# Designing an antibody against a Brevundimonas MmcQ/YjbR protein

The target is an MmcQ/YjbR family DNA-binding protein from Brevundimonas sp. The site is mostly helical, with adjoining loops, and mixes nonpolar and charged side chains.

Target sequence: MTRDQMFACALEQPGAEDSTLHGGRCVRVRGHWIVNDSREPDALALALDHATVAFLMETEPAAYFQTPHFHGWPAVLVRYGVADPGRLREQIEKAWARRATKAQRRARGMD

The binder is an antibody Fv, with heavy (HC) and light (LC) chains each numbered sequentially. Residues without a chain label belong to the target.

Starting design: VH: QVQLVESGGGSVQPGRSLRLSCEASGFTLGKHGMHWVRQPPGKGLEWVSSIFKRGGVTAYADSVKGRFTISRDNARNSLYLQMNSLRLEDTAFYYCAKLLVSSRREEDDNDYWGQGTLVTVSS VL: QSVLTQPPSASGTPGQRVTISCSGSSSISRYFEAYWYQQLPGTAPKLLIYRNDKRPSGVPDRFSGSRSGTSASLAISGLRSEDEADYYCAAFDYRGNFGAVFGTGTKVTVL

Every structure and binding change here is a computational prediction, not an experimental observation.

At the start, HC Phe52, LC Phe92 and LC Tyr94 gather around Phe55, while LC Arg30 and LC Arg95 form salt bridges with Glu93 and Glu90, respectively. Each step builds on the best design so far and is compared with it; only improvements carry forward.

## Step 1: asparagine in place of HC Gly33

This mutation is predicted to weaken binding. The CDR-H1 glycine only grazes Glu58, and the variant has no reliable pose. There may be little room for a side chain here.

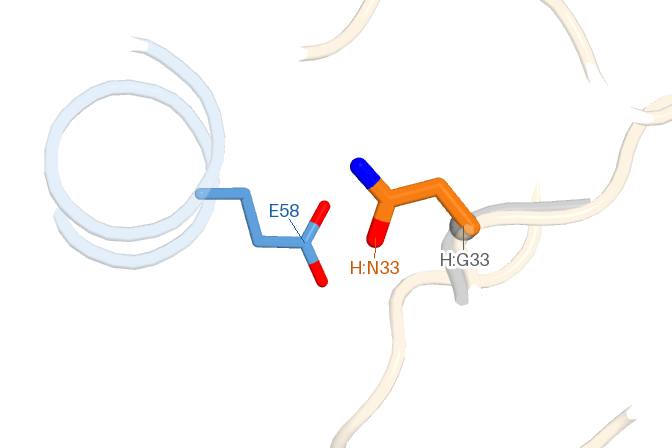
Asparagine (new, orange) in place of HC Gly33 (old, gray), overlaid on the earlier pose with the target's Glu58 (blue). Here and below, any dashes link polar atoms that lie close in one sampled model; the description keeps to bonds found in a majority of the models.

## Step 2: glycine in place of HC Phe52, histidine in place of LC Tyr94

Computed binding goes down. Both original rings rest against Phe55, and the tyrosine also hydrogen-bonds to Arg87. Lost aromatic packing is a plausible cause, but the new pose is uncertain and the mutations cannot be separated.

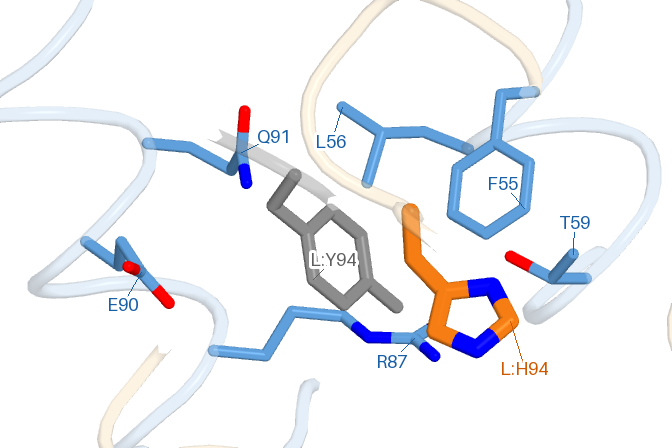
Histidine in place of LC Tyr94, overlaid on the earlier pose with Phe55, Arg87 and Glu90.

## Step 3: tryptophan in place of LC Gly96

The modelled interaction gets stronger, and the mutation is kept. Glycine makes no lasting contact from this CDR-L3 position, whereas tryptophan reaches Met110. A broad ring suits methionine's flexible, nonpolar side chain, apparently outweighing the packing that HC Val57 loses at Ala51 and HC Arg104 at Thr59.

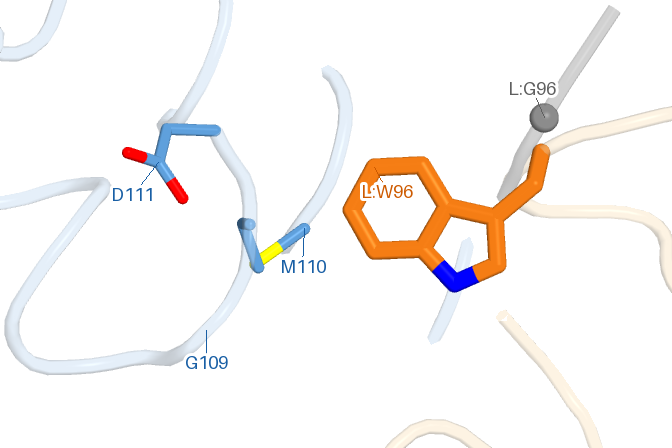
Tryptophan in place of LC Gly96, with Gly109, Met110 and Asp111.

## Step 4: glycine in place of HC Ser103

Computed binding drops sharply. The serine's faint contact with Thr59 does not explain so large a loss, and the variant cannot be placed reliably. Glycine may make CDR-H3 too flexible.

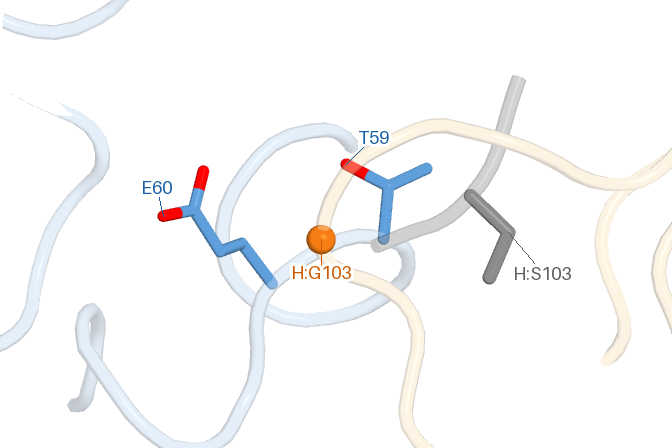
Glycine in place of HC Ser103, overlaid on the earlier pose with Thr59 and Glu60.

## Step 5: histidine in place of LC Tyr31

Here the modelled interaction gets weaker. In CDR-L1, tyrosine lies against Gly86, Arg89 and Glu90; the smaller histidine loses Glu90. LC Asp93 also comes close to Glu90, so repulsion may add to the cost, despite a new salt bridge between LC Arg95 and Glu93.

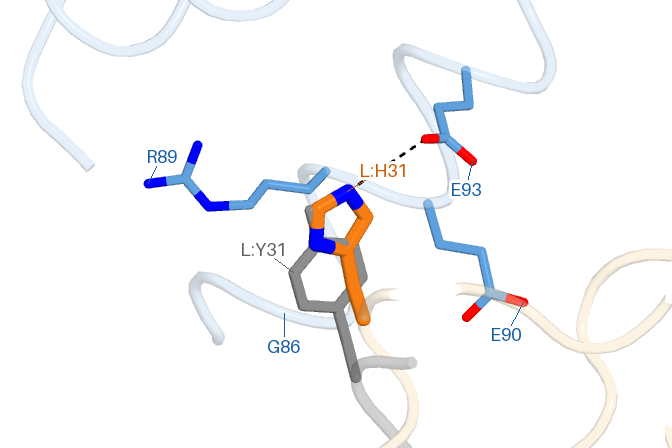
Histidine in place of LC Tyr31, with Gly86, Arg89 and Glu90.

## Step 6: tyrosine in place of HC Ser103, aspartate in place of LC Phe98

The pair is predicted to weaken binding greatly. Beforehand, the serine brushes Thr59 and the phenylalanine meets Phe55; afterwards, no dependable pose emerges. A charge beside nonpolar Phe55 could be costly, as could extra bulk near Thr59.

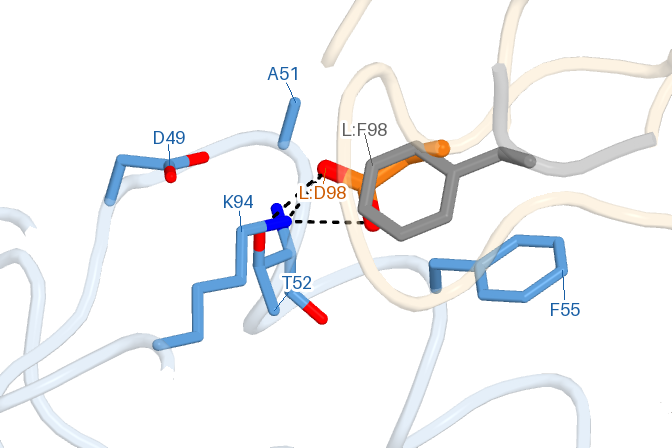
Aspartate in place of LC Phe98, with Ala51, Thr52 and Phe55.

## Step 7: glycine in place of LC Arg30

The modelled interaction becomes much weaker. Glycine cannot make the arginine's salt bridge to Glu93 and may also loosen CDR-L1. With the new pose unresolved, either explanation is an inference.

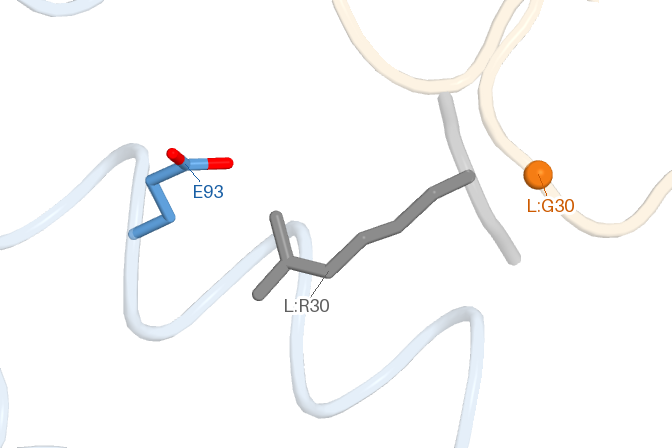
Glycine in place of LC Arg30, with Glu93.

## Step 8: arginine in place of LC Ser29, aspartate in place of LC Tyr31, tyrosine in place of LC Phe92

Computed binding falls steeply. The original serine hydrogen-bonds to Glu90, LC Tyr31 covers Gly86, Arg89 and Glu90, and the phenylalanine touches Phe55. Aspartate might repel Glu90, but without a trustworthy pose no single mutation takes the blame.

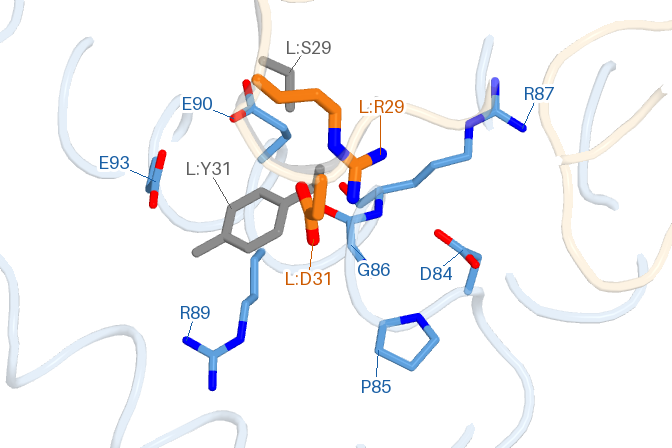
Aspartate in place of LC Tyr31 and arginine in place of LC Ser29, overlaid on the earlier pose with Gly86, Arg89 and Glu90.

## Step 9: leucine in place of HC Arg105, phenylalanine in place of LC Tyr94

Computed binding is essentially unchanged, so neither mutation is kept. Leucine loses the arginine's glancing contacts with Thr59 and Pro61. Phenylalanine retains the tyrosine's contact with Arg87 and adds Phe55, Leu56, Gln91 and a backbone hydrogen bond to Lys94. More contacts need not mean stronger predicted binding.

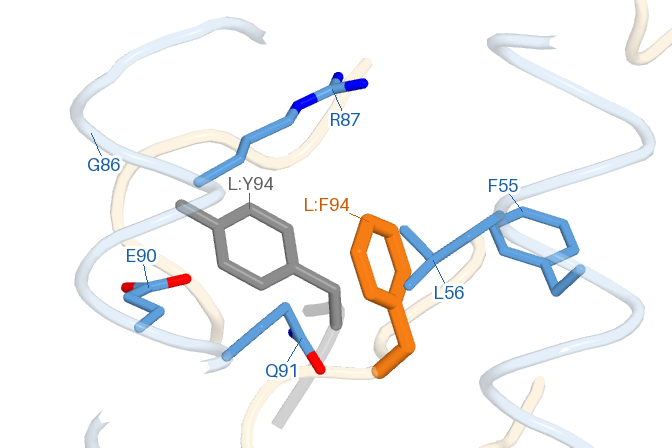
Phenylalanine in place of LC Tyr94, with Phe55, Leu56, Arg87 and Gln91.

## Step 10: arginine in place of LC Tyr31

This change is predicted to weaken binding severely. It removes the ring lying across Gly86, Arg89 and Glu90, and leaves the pose uncertain. A long, positive side chain may fit poorly near Arg87 and Arg89, whereas histidine at least preserves a ring.

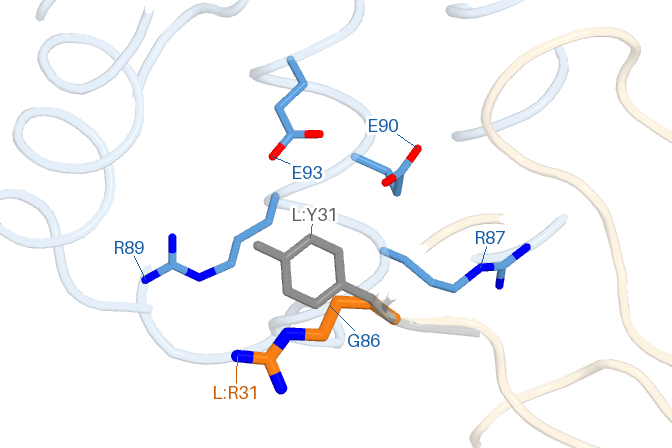
Arginine in place of LC Tyr31, overlaid on the earlier pose with Arg87, Arg89 and Glu90.

## Step 11: isoleucine in place of HC Val57, tryptophan in place of LC Glu33, valine in place of LC Phe98

The modelled interaction gets much stronger, and all three mutations carry forward. In CDR-H2, HC Val57 hardly reaches Ala54, while the longer isoleucine fits against His50, Ala51 and Ala54. Tryptophan removes a negative charge near Asp84 and lies against Glu60 and Arg87. LC Val98 keeps the Phe55 contact and adds Ala51 and Thr52.

Elsewhere, LC Asp93 gains a salt bridge to Arg87, and LC Arg95 replaces LC Arg30 as the partner of Glu93. Less repulsion and better packing probably both help, though the credit belongs to the set.

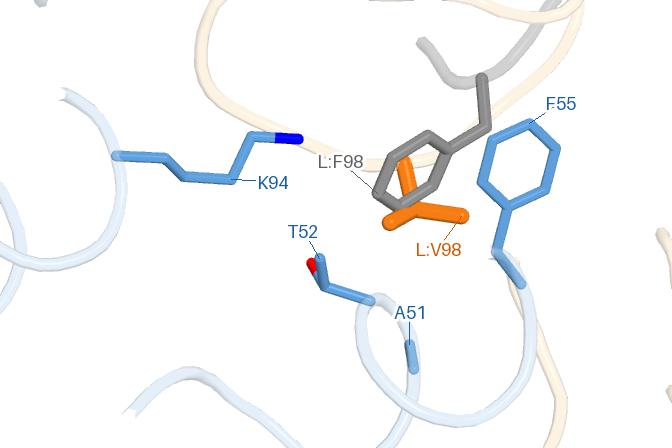
Valine in place of LC Phe98, with Ala51, Thr52 and Phe55.

## Step 12: histidine in place of LC Tyr31, glutamine in place of LC Tyr94

Computed binding goes up, making this the best design so far. Histidine again loses Glu90 but keeps Gly86 and Arg87, including a backbone hydrogen bond to the latter. Glutamine turns a marginal contact with Lys94 into a backbone hydrogen bond, while LC Asn97 loses its own bond there and LC Val98 leaves Phe55.

Since histidine alone is unfavorable in step 5, the difference may lie in the glutamine or in the surroundings inherited from step 11.

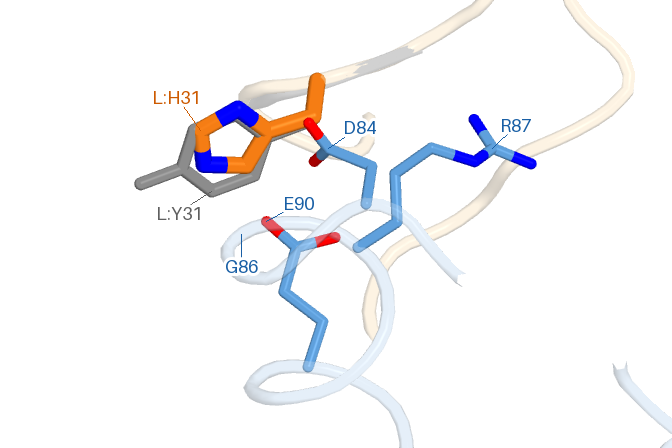
Histidine in place of LC Tyr31, with Gly86, Arg87 and Glu90.

## Step 13: proline in place of HC Gly33, lysine in place of HC Ile57, methionine in place of LC Phe32

Together these make the modelled interaction far weaker, with no convincing pose. Proline could disrupt the backbone hydrogen bond that the glycine now makes to Glu58, and lysine brings charge where isoleucine meets Ala51 and Ala54. The phenylalanine only skims Arg87, so methionine's role is unclear.

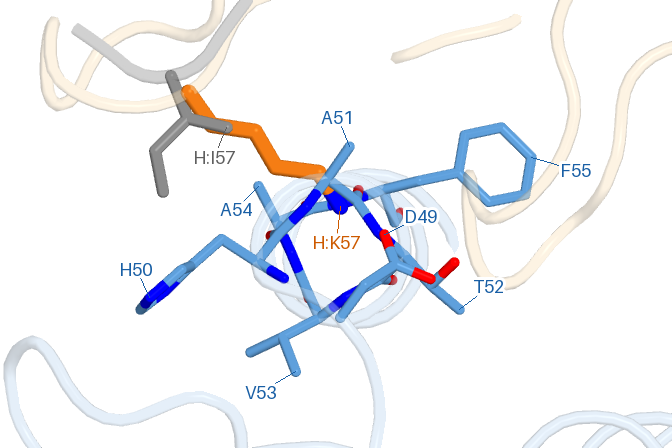
Lysine in place of HC Ile57, overlaid on the earlier pose with His50, Ala51 and Ala54.

## Step 14: alanine in place of HC Gly33, valine in place of HC Ile57, leucine in place of LC Phe92

Computed binding goes far down, and the variant's placement is unreliable. Alanine may crowd the hydrogen bond to Glu58, valine may shorten the reach toward His50 and Ala51, and leucine removes a ring beside Phe55. Even conservative mutations can be costly together.

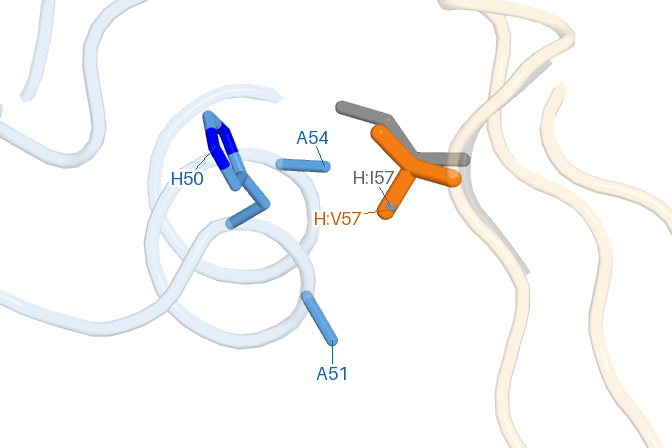
Valine in place of HC Ile57, with His50, Ala51 and Ala54.

## Step 15: tyrosine in place of LC His31, glutamate in place of LC Trp33, proline in place of LC Val98

This combination is predicted to weaken binding greatly. Tyrosine regains Glu90, but glutamate gives up the tryptophan's packing with Glu60 and scarcely meets Arg87, and proline loses Thr52. HC backbone hydrogen bonds from HC Gly33 to Glu58 and HC Ser103 to Thr59 also disappear, suggesting that LC mutations can unsettle both chains.

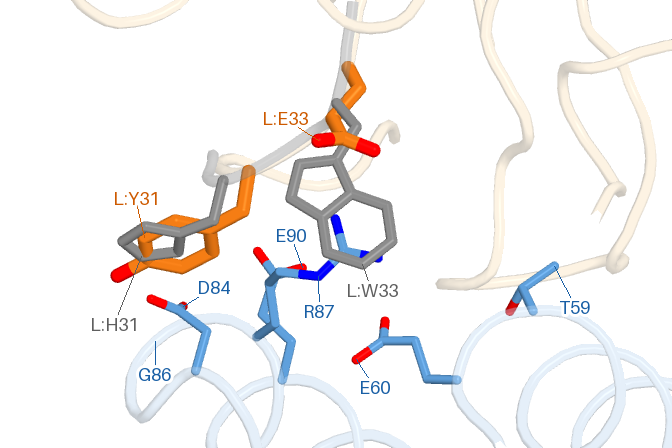
Tyrosine in place of LC His31 and glutamate in place of LC Trp33, with Glu60, Asp84, Arg87 and Glu90.

## Step 16: glycine in place of LC Trp96

The modelled interaction weakens. By now the tryptophan spans Glu93, Lys94, Ala97, Arg108 and Met110, while glycine only brushes Lys94. This single reversal supports step 3: the large ring appears to supply useful packing.

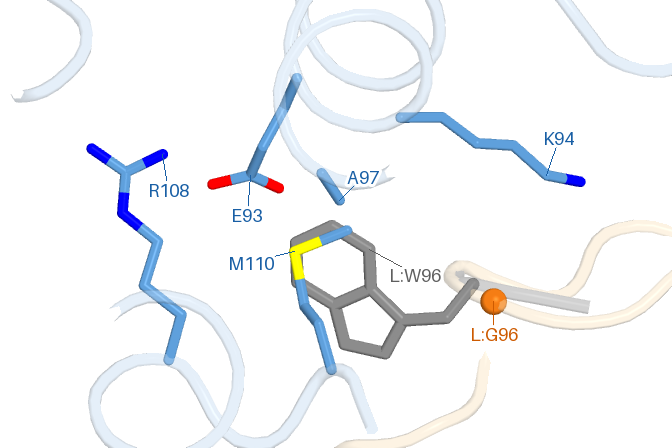
Glycine in place of LC Trp96, with Glu93, Lys94, Ala97, Arg108 and Met110.

## What this target wants from a binder

The best design overall comes from step 12, with far stronger predicted binding than the start. It carries HC Ile57, LC His31, LC Trp33, LC Gln94, LC Trp96 and LC Val98.

Final design: VH: QVQLVESGGGSVQPGRSLRLSCEASGFTLGKHGMHWVRQPPGKGLEWVSSIFKRGGITAYADSVKGRFTISRDNARNSLYLQMNSLRLEDTAFYYCAKLLVSSRREEDDNDYWGQGTLVTVSS VL: QSVLTQPPSASGTPGQRVTISCSGSSSISRHFWAYWYQQLPGTAPKLLIYRNDKRPSGVPDRFSGSRSGTSASLAISGLRSEDEADYYCAAFDQRWNVGAVFGTGTKVTVL

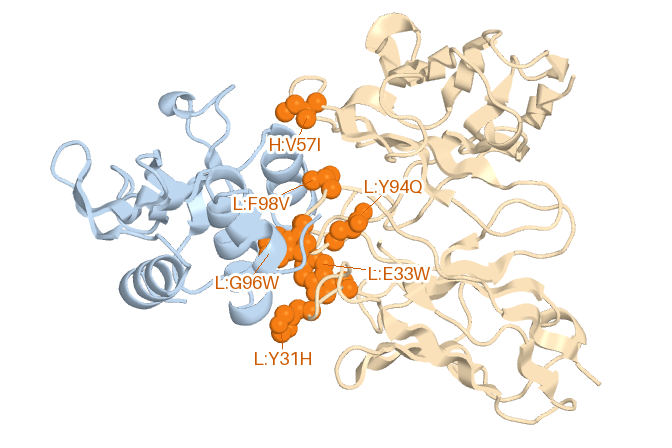
The final complex, with the target pale blue, the binder pale orange and side chains that differ from the start as orange spheres.

The predictions favor a large ring at LC position 96, the only gain isolated by single mutations. With evidence from grouped mutations, they also favor nonpolar cover for the helix from His50 to Phe55: aromatic HC Phe52 and LC Phe92, and branched HC Ile57 and LC Val98.

Around Arg87, the favored design uses the rings of LC His31 and LC Trp33 and the opposite charge of LC Asp93. LC Arg95 pairs with Glu93, and polar LC Gln94 makes a backbone hydrogen bond to Lys94. Small HC Gly33 and HC Ser103 hydrogen-bond to Glu58 and Thr59.

The predictions argue against enlarging HC Gly33, putting glycine in place of HC Ser103 or LC Arg30, and placing arginine at LC position 31. More tentatively, they disfavor acids near Asp84 or Glu90 and charges against the nonpolar patch around Ala51 and Phe55.